# Reading a binder's interface with a Clostridium DUF4365 protein

An asparagine sits on a helix of our target, a DUF4365 domain-containing protein from Clostridium, offering a polar amide beside a stretch of greasy side chains. A 74-residue minibinder lies across this mixed surface.

Target sequence: MDKNLDNMSTAELGNYAKGFLSDILKNLGVNVIDYKHNEANICVKGKADFFKLKVKSIRKPNTGYIKIKKKDIDTQDNSLFIATILFYRDEISKIFLIPVVDLTGDNDLFRDRDYKGKKSTPEWGLNVTEKNMNILNQYELSKMISKLM

Starting binder: LEKKFNYLAGFAFNIIKILAEFRPALAEEIKRRVKELVAEFKGTPPSNVGRLQEIYNELKRVFKRLAEATKKEL

Predicted complex (target, then binder):
Amino acid sequence: MDKNLDNMSTAELGNYAKGFLSDILKNLGVNVIDYKHNEANICVKGKADFFKLKVKSIRKPNTGYIKIKKKDIDTQDNSLFIATILFYRDEISKIFLIPVVDLTGDNDLFRDRDYKGKKSTPEWGLNVTEKNMNILNQYELSKMISKLM
Amino acid sequence: LEKKFNYLAGFAFNIIKILAEFRPALAEEIKRRVKELVAEFKGTPPSNVGRLQEIYNELKRVFKRLAEATKKEL
Repeated sequence: MDKNLDNMSTAELGNYAKGFLSDILKNLGVNVIDYKHNEANICVKGKADFFKLKVKSIRKPNTGYIKIKKKDIDTQDNSLFIATILFYRDEISKIFLIPVVDLTGDNDLFRDRDYKGKKSTPEWGLNVTEKNMNILNQYELSKMISKLM
Repeated sequence: LEKKFNYLAGFAFNIIKILAEFRPALAEEIKRRVKELVAEFKGTPPSNVGRLQEIYNELKRVFKRLAEATKKEL
């Protein structure tokens, strides 16, 4: 992976990740729509359905935890996905599409964080560890992309 | 040029994973070709801009074939 990703700010990496995923989808004939949505970075028109992707990215090994503010998503929304991109220095990036309805699942990947009595906003967490890659791999883009058609 | 090449190569590897779900033999063939181009690009002196451009143009052709083949399966 290009060393320039290491020098990006968090905001720059997020924009890069969004563009990278959007380009992949467009080149595969996925109907990416130029539509602004407060929950989503990328919107997709399937045959019968409208889908929303909230893009999250991290650089491995620098971080292994992804935060998603609970106010930003509705875990009952079957059309919303967390599109997760892991950037590696010496490996090909990994891309996952996680239905937000799955975030309430009982496994080590998904964390339900309610900071009761604190100023921090409640959040869902993705605990991206080597142990949890078996769970995360079920959501690989290669397995999930047909759901956006 | 190097940034463009690296972006396209990473792009290709991600699409190859998708193609592999439908046409594993073709995906492996294309992956082998992309790996060859990556190695050739890395092994070409930065001063040989003409050769680097040729390698990048070949990657673009391979990528077009890859994207079209994968799109047909989706």

Every structure and outcome here comes from computation, and none has been measured.

That asparagine is the target's N27. The binder's first helix lays Y7, F11, N14, I15 and I18 along a surface that includes target F20, D23, I24, L28 and I145, while its third helix meets N27 and L28. Each variant is compared with the current lead, initially the starting design.

## 1. V49T

Would V49T be predicted to help or hurt the interaction with the target? Neither, really. Neither valine nor threonine at this third-helix position makes steady contact with the target, which probably explains the indifference. The starting design remains the lead.

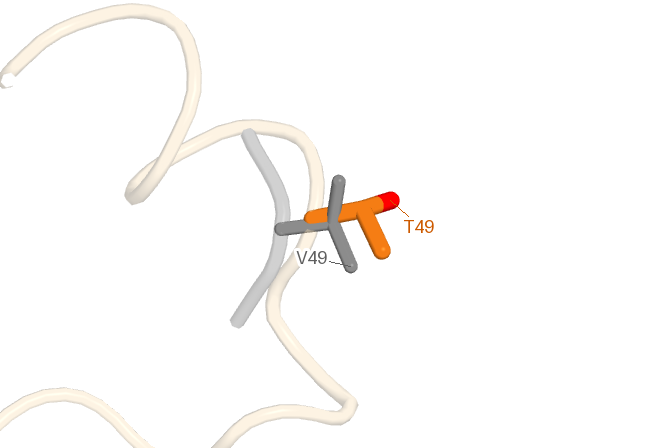
V49T, with no target residue near enough to draw; close-ups show the old side chain in gray, the new in orange and target residues in blue. Here and below, any dashes link polar atoms that lie close in one sampled model; the text follows the consensus of the predictions, so the two can differ.

## 2. L74F

Does L74F weaken or strengthen the modelled association? It weakens it. The binder's terminal leucine rests on target L28 and I145. Phenylalanine keeps both and reaches M149, but binder I18 loses touch with I145, so the ring may gain its contact at a neighbor's expense. Leucine stays.

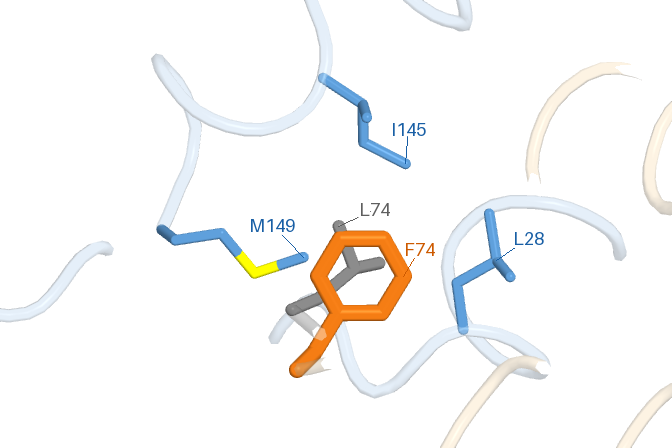
L74F with target L28, I145 and M149.

## 3. A67S

Should we expect better or worse binding after A67S? Better. Alanine, on the third helix, only grazes target N27 and L28. Serine adds a hydroxyl that hydrogen-bonds to N27, plausibly satisfying the amide with little extra bulk. This variant becomes the current lead.

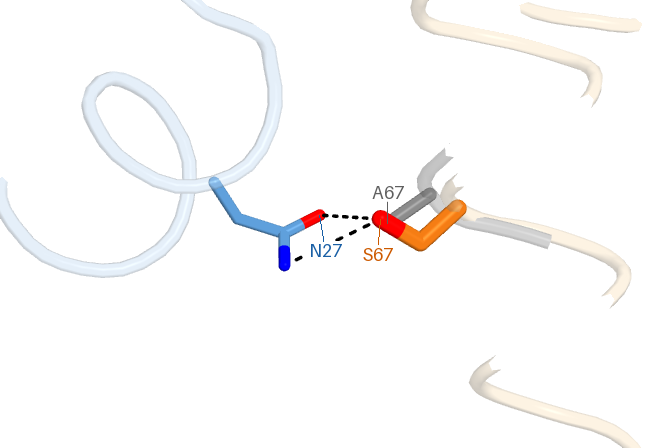
A67S with target N27.

## 4. F63Y

Is predicted binding lower or higher after F63Y? Much lower. One turn from S67, the binder's phenylalanine lies against target N27. Tyrosine hydrogen-bonds to N27 instead, and the bond from S67 disappears. The two hydroxyls may compete for one amide. We keep F63.

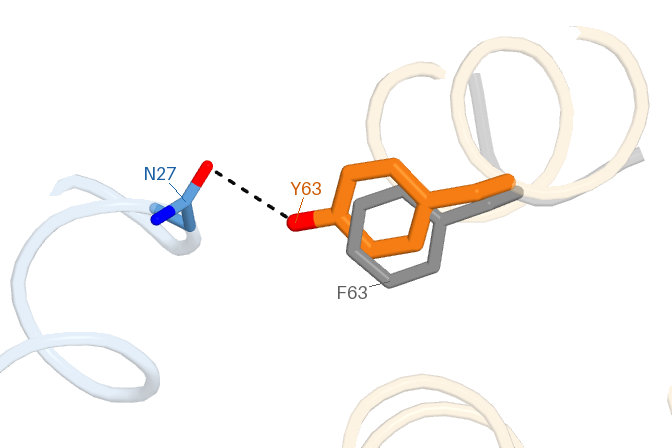
F63Y with target N27.

## 5. I18Y

Would I18Y help or hurt in the model? It hurts badly. This first-helix isoleucine nestles against target L141, S142 and I145. With tyrosine, no reliable bound arrangement emerges, so we have no new contacts to read. The ring may simply be too large, and I18 stays.

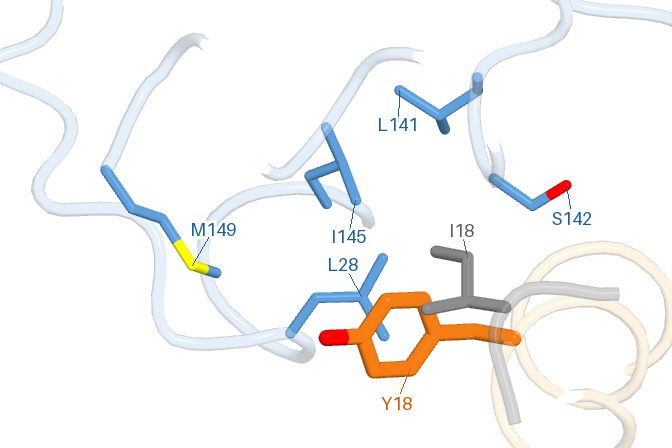
I18Y with target L28, L141, S142, I145 and M149.

## 6. I15L

Does I15L weaken or strengthen the predicted association? It strengthens it. Both side chains pack against target L28, so the contacts alone do not explain the gain. Leucine branches farther from the backbone, which may suit the first helix or improve the fit. L15 joins S67 in the current lead.

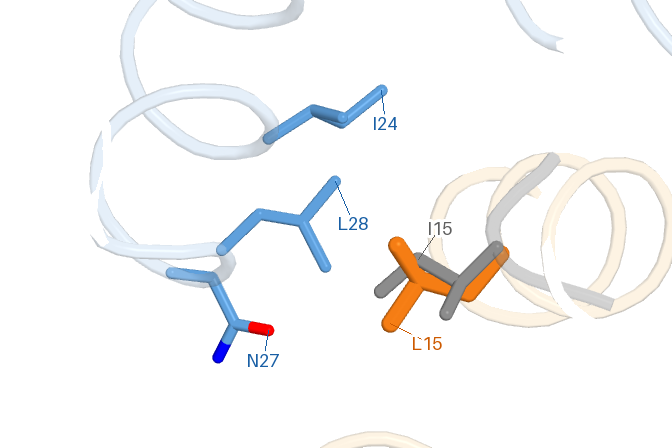
I15L with target I24, N27 and L28.

## 7. L15F

Is the binder expected to bind better or worse after L15F? Far worse. The ring extends beyond target L28 to I24 and N27, while binder F63 and S67 both lose their hold on N27. Crowding around the asparagine is a likely cause. Leucine remains.

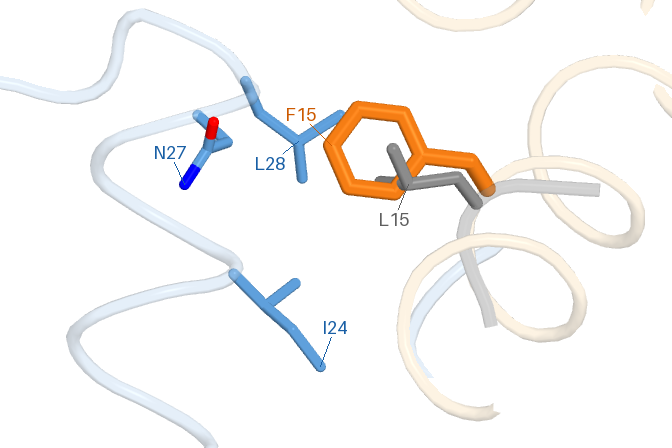
L15F with target I24, N27 and L28.

## 8. N14S

Is computed binding lower or higher after N14S? Essentially the same. The first-helix asparagine touches target I24 and I95 and hydrogen-bonds to S93, whereas serine only brushes F20, I24 and I95. Apparently the asparagine's contacts contribute little on balance. The lead is unchanged.

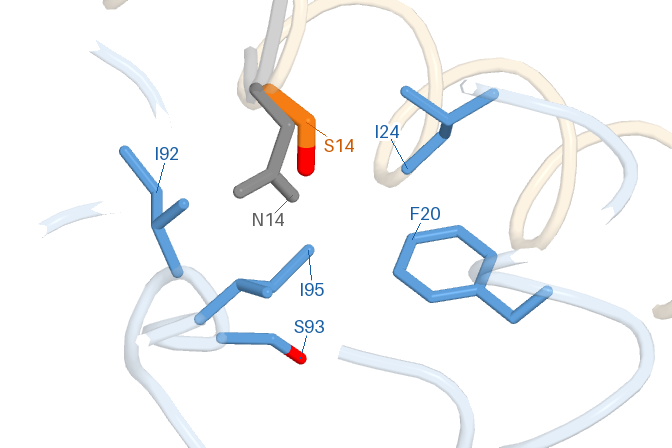
N14S with target F20, I24, I92, S93 and I95.

## 9. Y7F

Would Y7F be expected to help or hurt? It hurts greatly. Early in the first helix, tyrosine packs against target Y16 and F20 and hydrogen-bonds to D23. Phenylalanine keeps the packing but meets the carboxylate with no donor, a likely penalty. A salt bridge from binder E21 to target K143 also goes. We keep tyrosine.

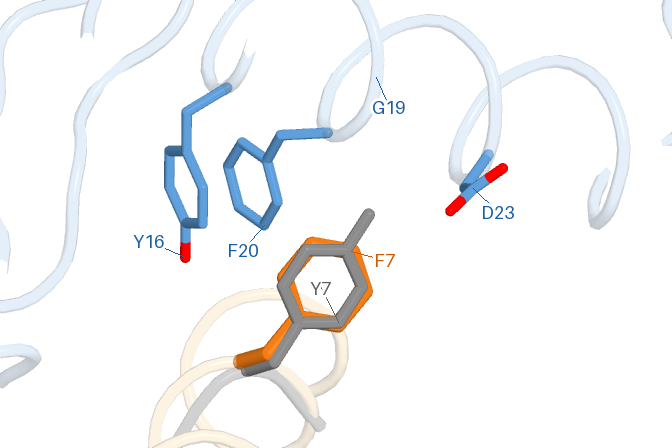
Y7F with target Y16, G19, F20 and D23.

## 10. N14Q

Does N14Q weaken or strengthen the computed association? It strengthens it. Glutamine keeps asparagine's contacts with target I24 and I95, adds F20, and hydrogen-bonds to the backbone of S93. The extra methylene seems to supply packing while placing the amide well. Q14 enters the current lead alongside L15 and S67.

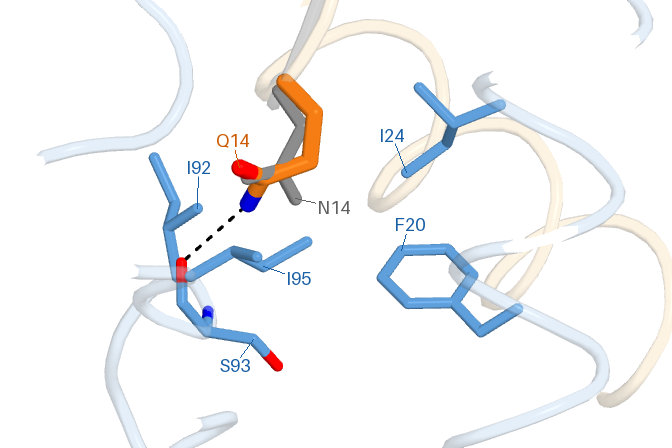
N14Q with target F20, I24, I92, S93 and I95.

## 11. S67N

Would the modelled binder bind better or worse after S67N? About the same. Asparagine, like serine, hydrogen-bonds to target N27. Around it, contacts are traded: binder K71 gains a bond to the backbone of N27, for example, while binder F63 leaves N27 and T70 leaves target L28. The exchanges seem to cancel, and serine stays.

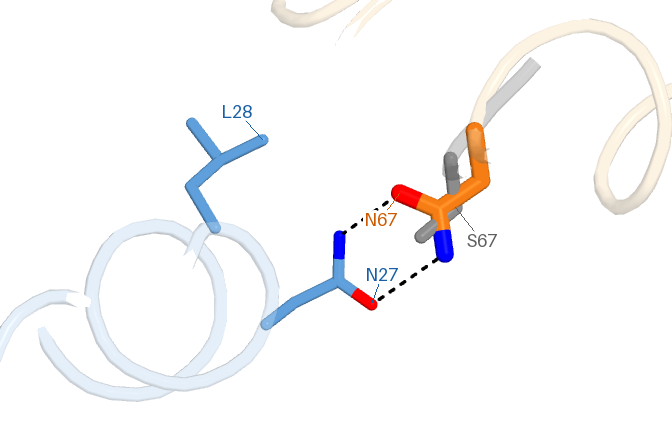
S67N with target N27 and L28.

## 12. Q14L

Is predicted affinity lower or higher after Q14L? Much lower. Leucine contacts target F20, I92 and I95, but gives up I24 and the bond to the S93 backbone. Since serine is tolerated without that bond, its loss is probably only part of the story. A bulky nonpolar group may fit poorly beside the polar backbone. Glutamine stays.

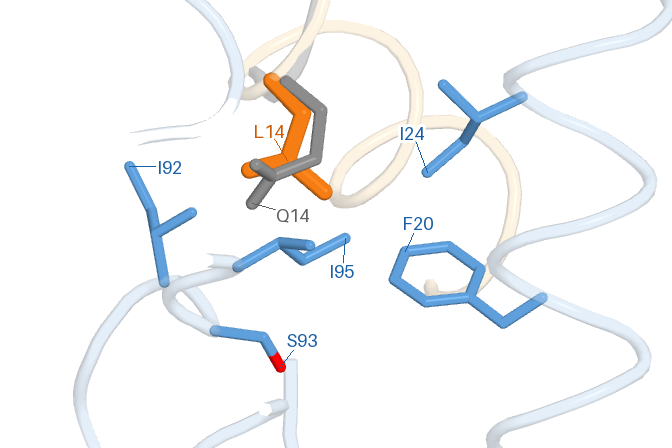
Q14L with target F20, I24, I92, S93 and I95.

## 13. Y7R

Would Y7R help or hurt the predicted interaction? It hurts. Arginine replaces the hydrogen bond to target D23 with a salt bridge and still touches F20, but loses Y16. The setback is smaller than with phenylalanine, suggesting that a partner for D23 matters and that aromatic packing adds to it. Y7 remains.

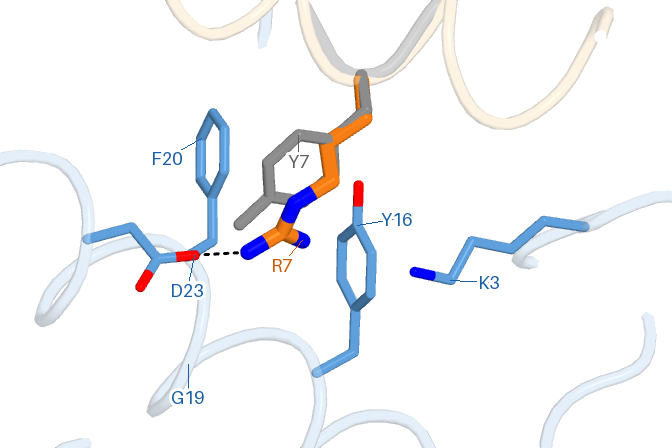
Y7R with target K3, Y16, G19, F20 and D23.

## 14. N6S

Does N6S weaken or strengthen the modelled association? It does neither. This first-helix asparagine leans on target D2, while serine only skims M1 and D2. That contact near the target's chain end appears dispensable. The lead keeps N6.

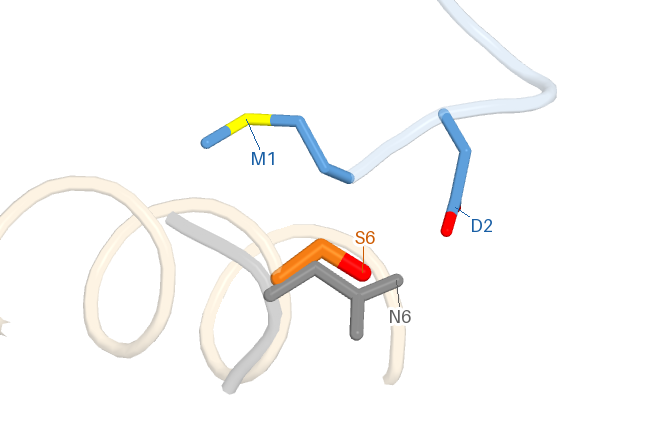
N6S with target M1 and D2.

## 15. L74F

Should the current lead, now carrying Q14, L15 and S67, bind better or worse after L74F? It should be similar. Phenylalanine keeps target I145 and trades L28 for M149. This time binder I18 loses nothing, which may explain why the earlier penalty is absent. A mutation's effect can depend on its background. Leucine stays.

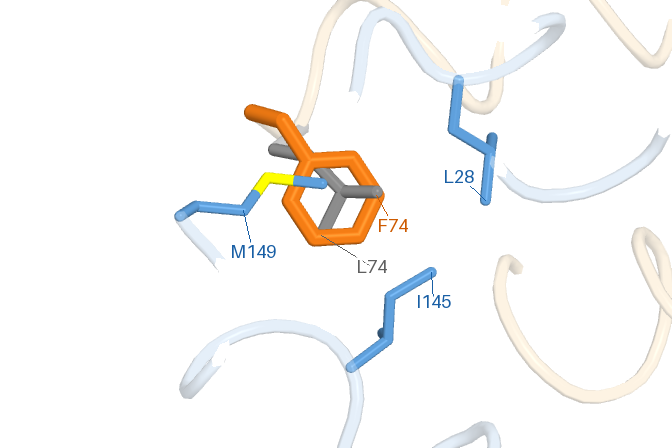
L74F with target L28, I145 and M149.

## 16. Y7V

Is expected binding lower or higher after Y7V? Far lower. Valine makes no steady contact, abandoning target Y16, F20 and D23. Farther away, binder F11 and S67 lose target N27, and binder E21 loses its salt bridge to K143. New contacts appear elsewhere, suggesting that the binder shifts without its tyrosine, which we retain.

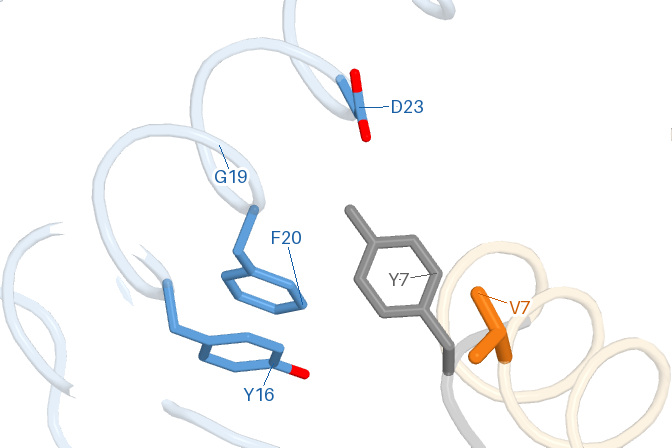
Y7V with target Y16, G19, F20 and D23.

## 17. L15N

Would L15N be predicted to help or hurt? It hurts severely. Asparagine gains a hydrogen bond to target N27 but gives up leucine's packing on L28. The bond probably cannot repay the cost of putting an amide in a greasy spot. L15 stays.

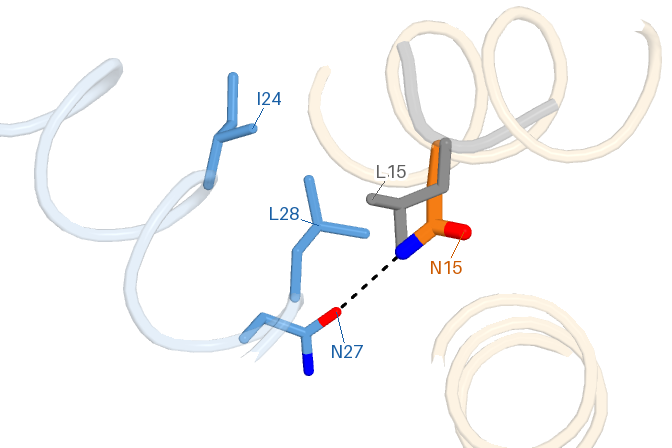
L15N with target I24, N27 and L28.

## What this target wants

The best design carries N14Q, I15L and A67S. It is predicted to bind far better than the starting design, with a confidently modelled interface.

Final binder: LEKKFNYLAGFAFQLIKILAEFRPALAEEIKRRVKELVAEFKGTPPSNVGRLQEIYNELKRVFKRLSEATKKEL

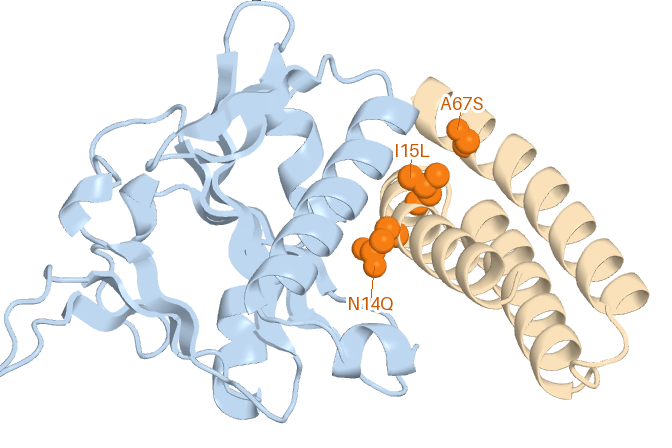
The final complex, with the target in pale blue, the binder in pale orange and side chains that differ from the start as orange spheres.

On the binder's first helix, the predictions favor tyrosine at 7, covering target Y16 and F20 while bonding to D23. They favor glutamine at 14, combining hydrophobic contact with a bond to the target's S93 backbone. Positions 15 and 18 do best with medium aliphatic side chains: leucine against target L28, and isoleucine against L141, S142 and I145.

On the third helix, the predictions favor phenylalanine at 63 and a small hydrogen-bonding residue, serine or asparagine, at 67, both facing target N27. Binder F11 and F13 also pack into the interface, and binder K17 and E21 form salt bridges with target E140 and K143, though none of these is varied here. Positions 6 and 49 tolerate the mild changes tried, and a ring at 74 brings no advantage.

The predictions argue against aromatic bulk at 15 or 18, leucine at 14, and leaving target D23 without a partner at 7. They also discourage chasing hydrogen bonds to N27 from 15 or 63, where the new bond comes at the price of existing packing.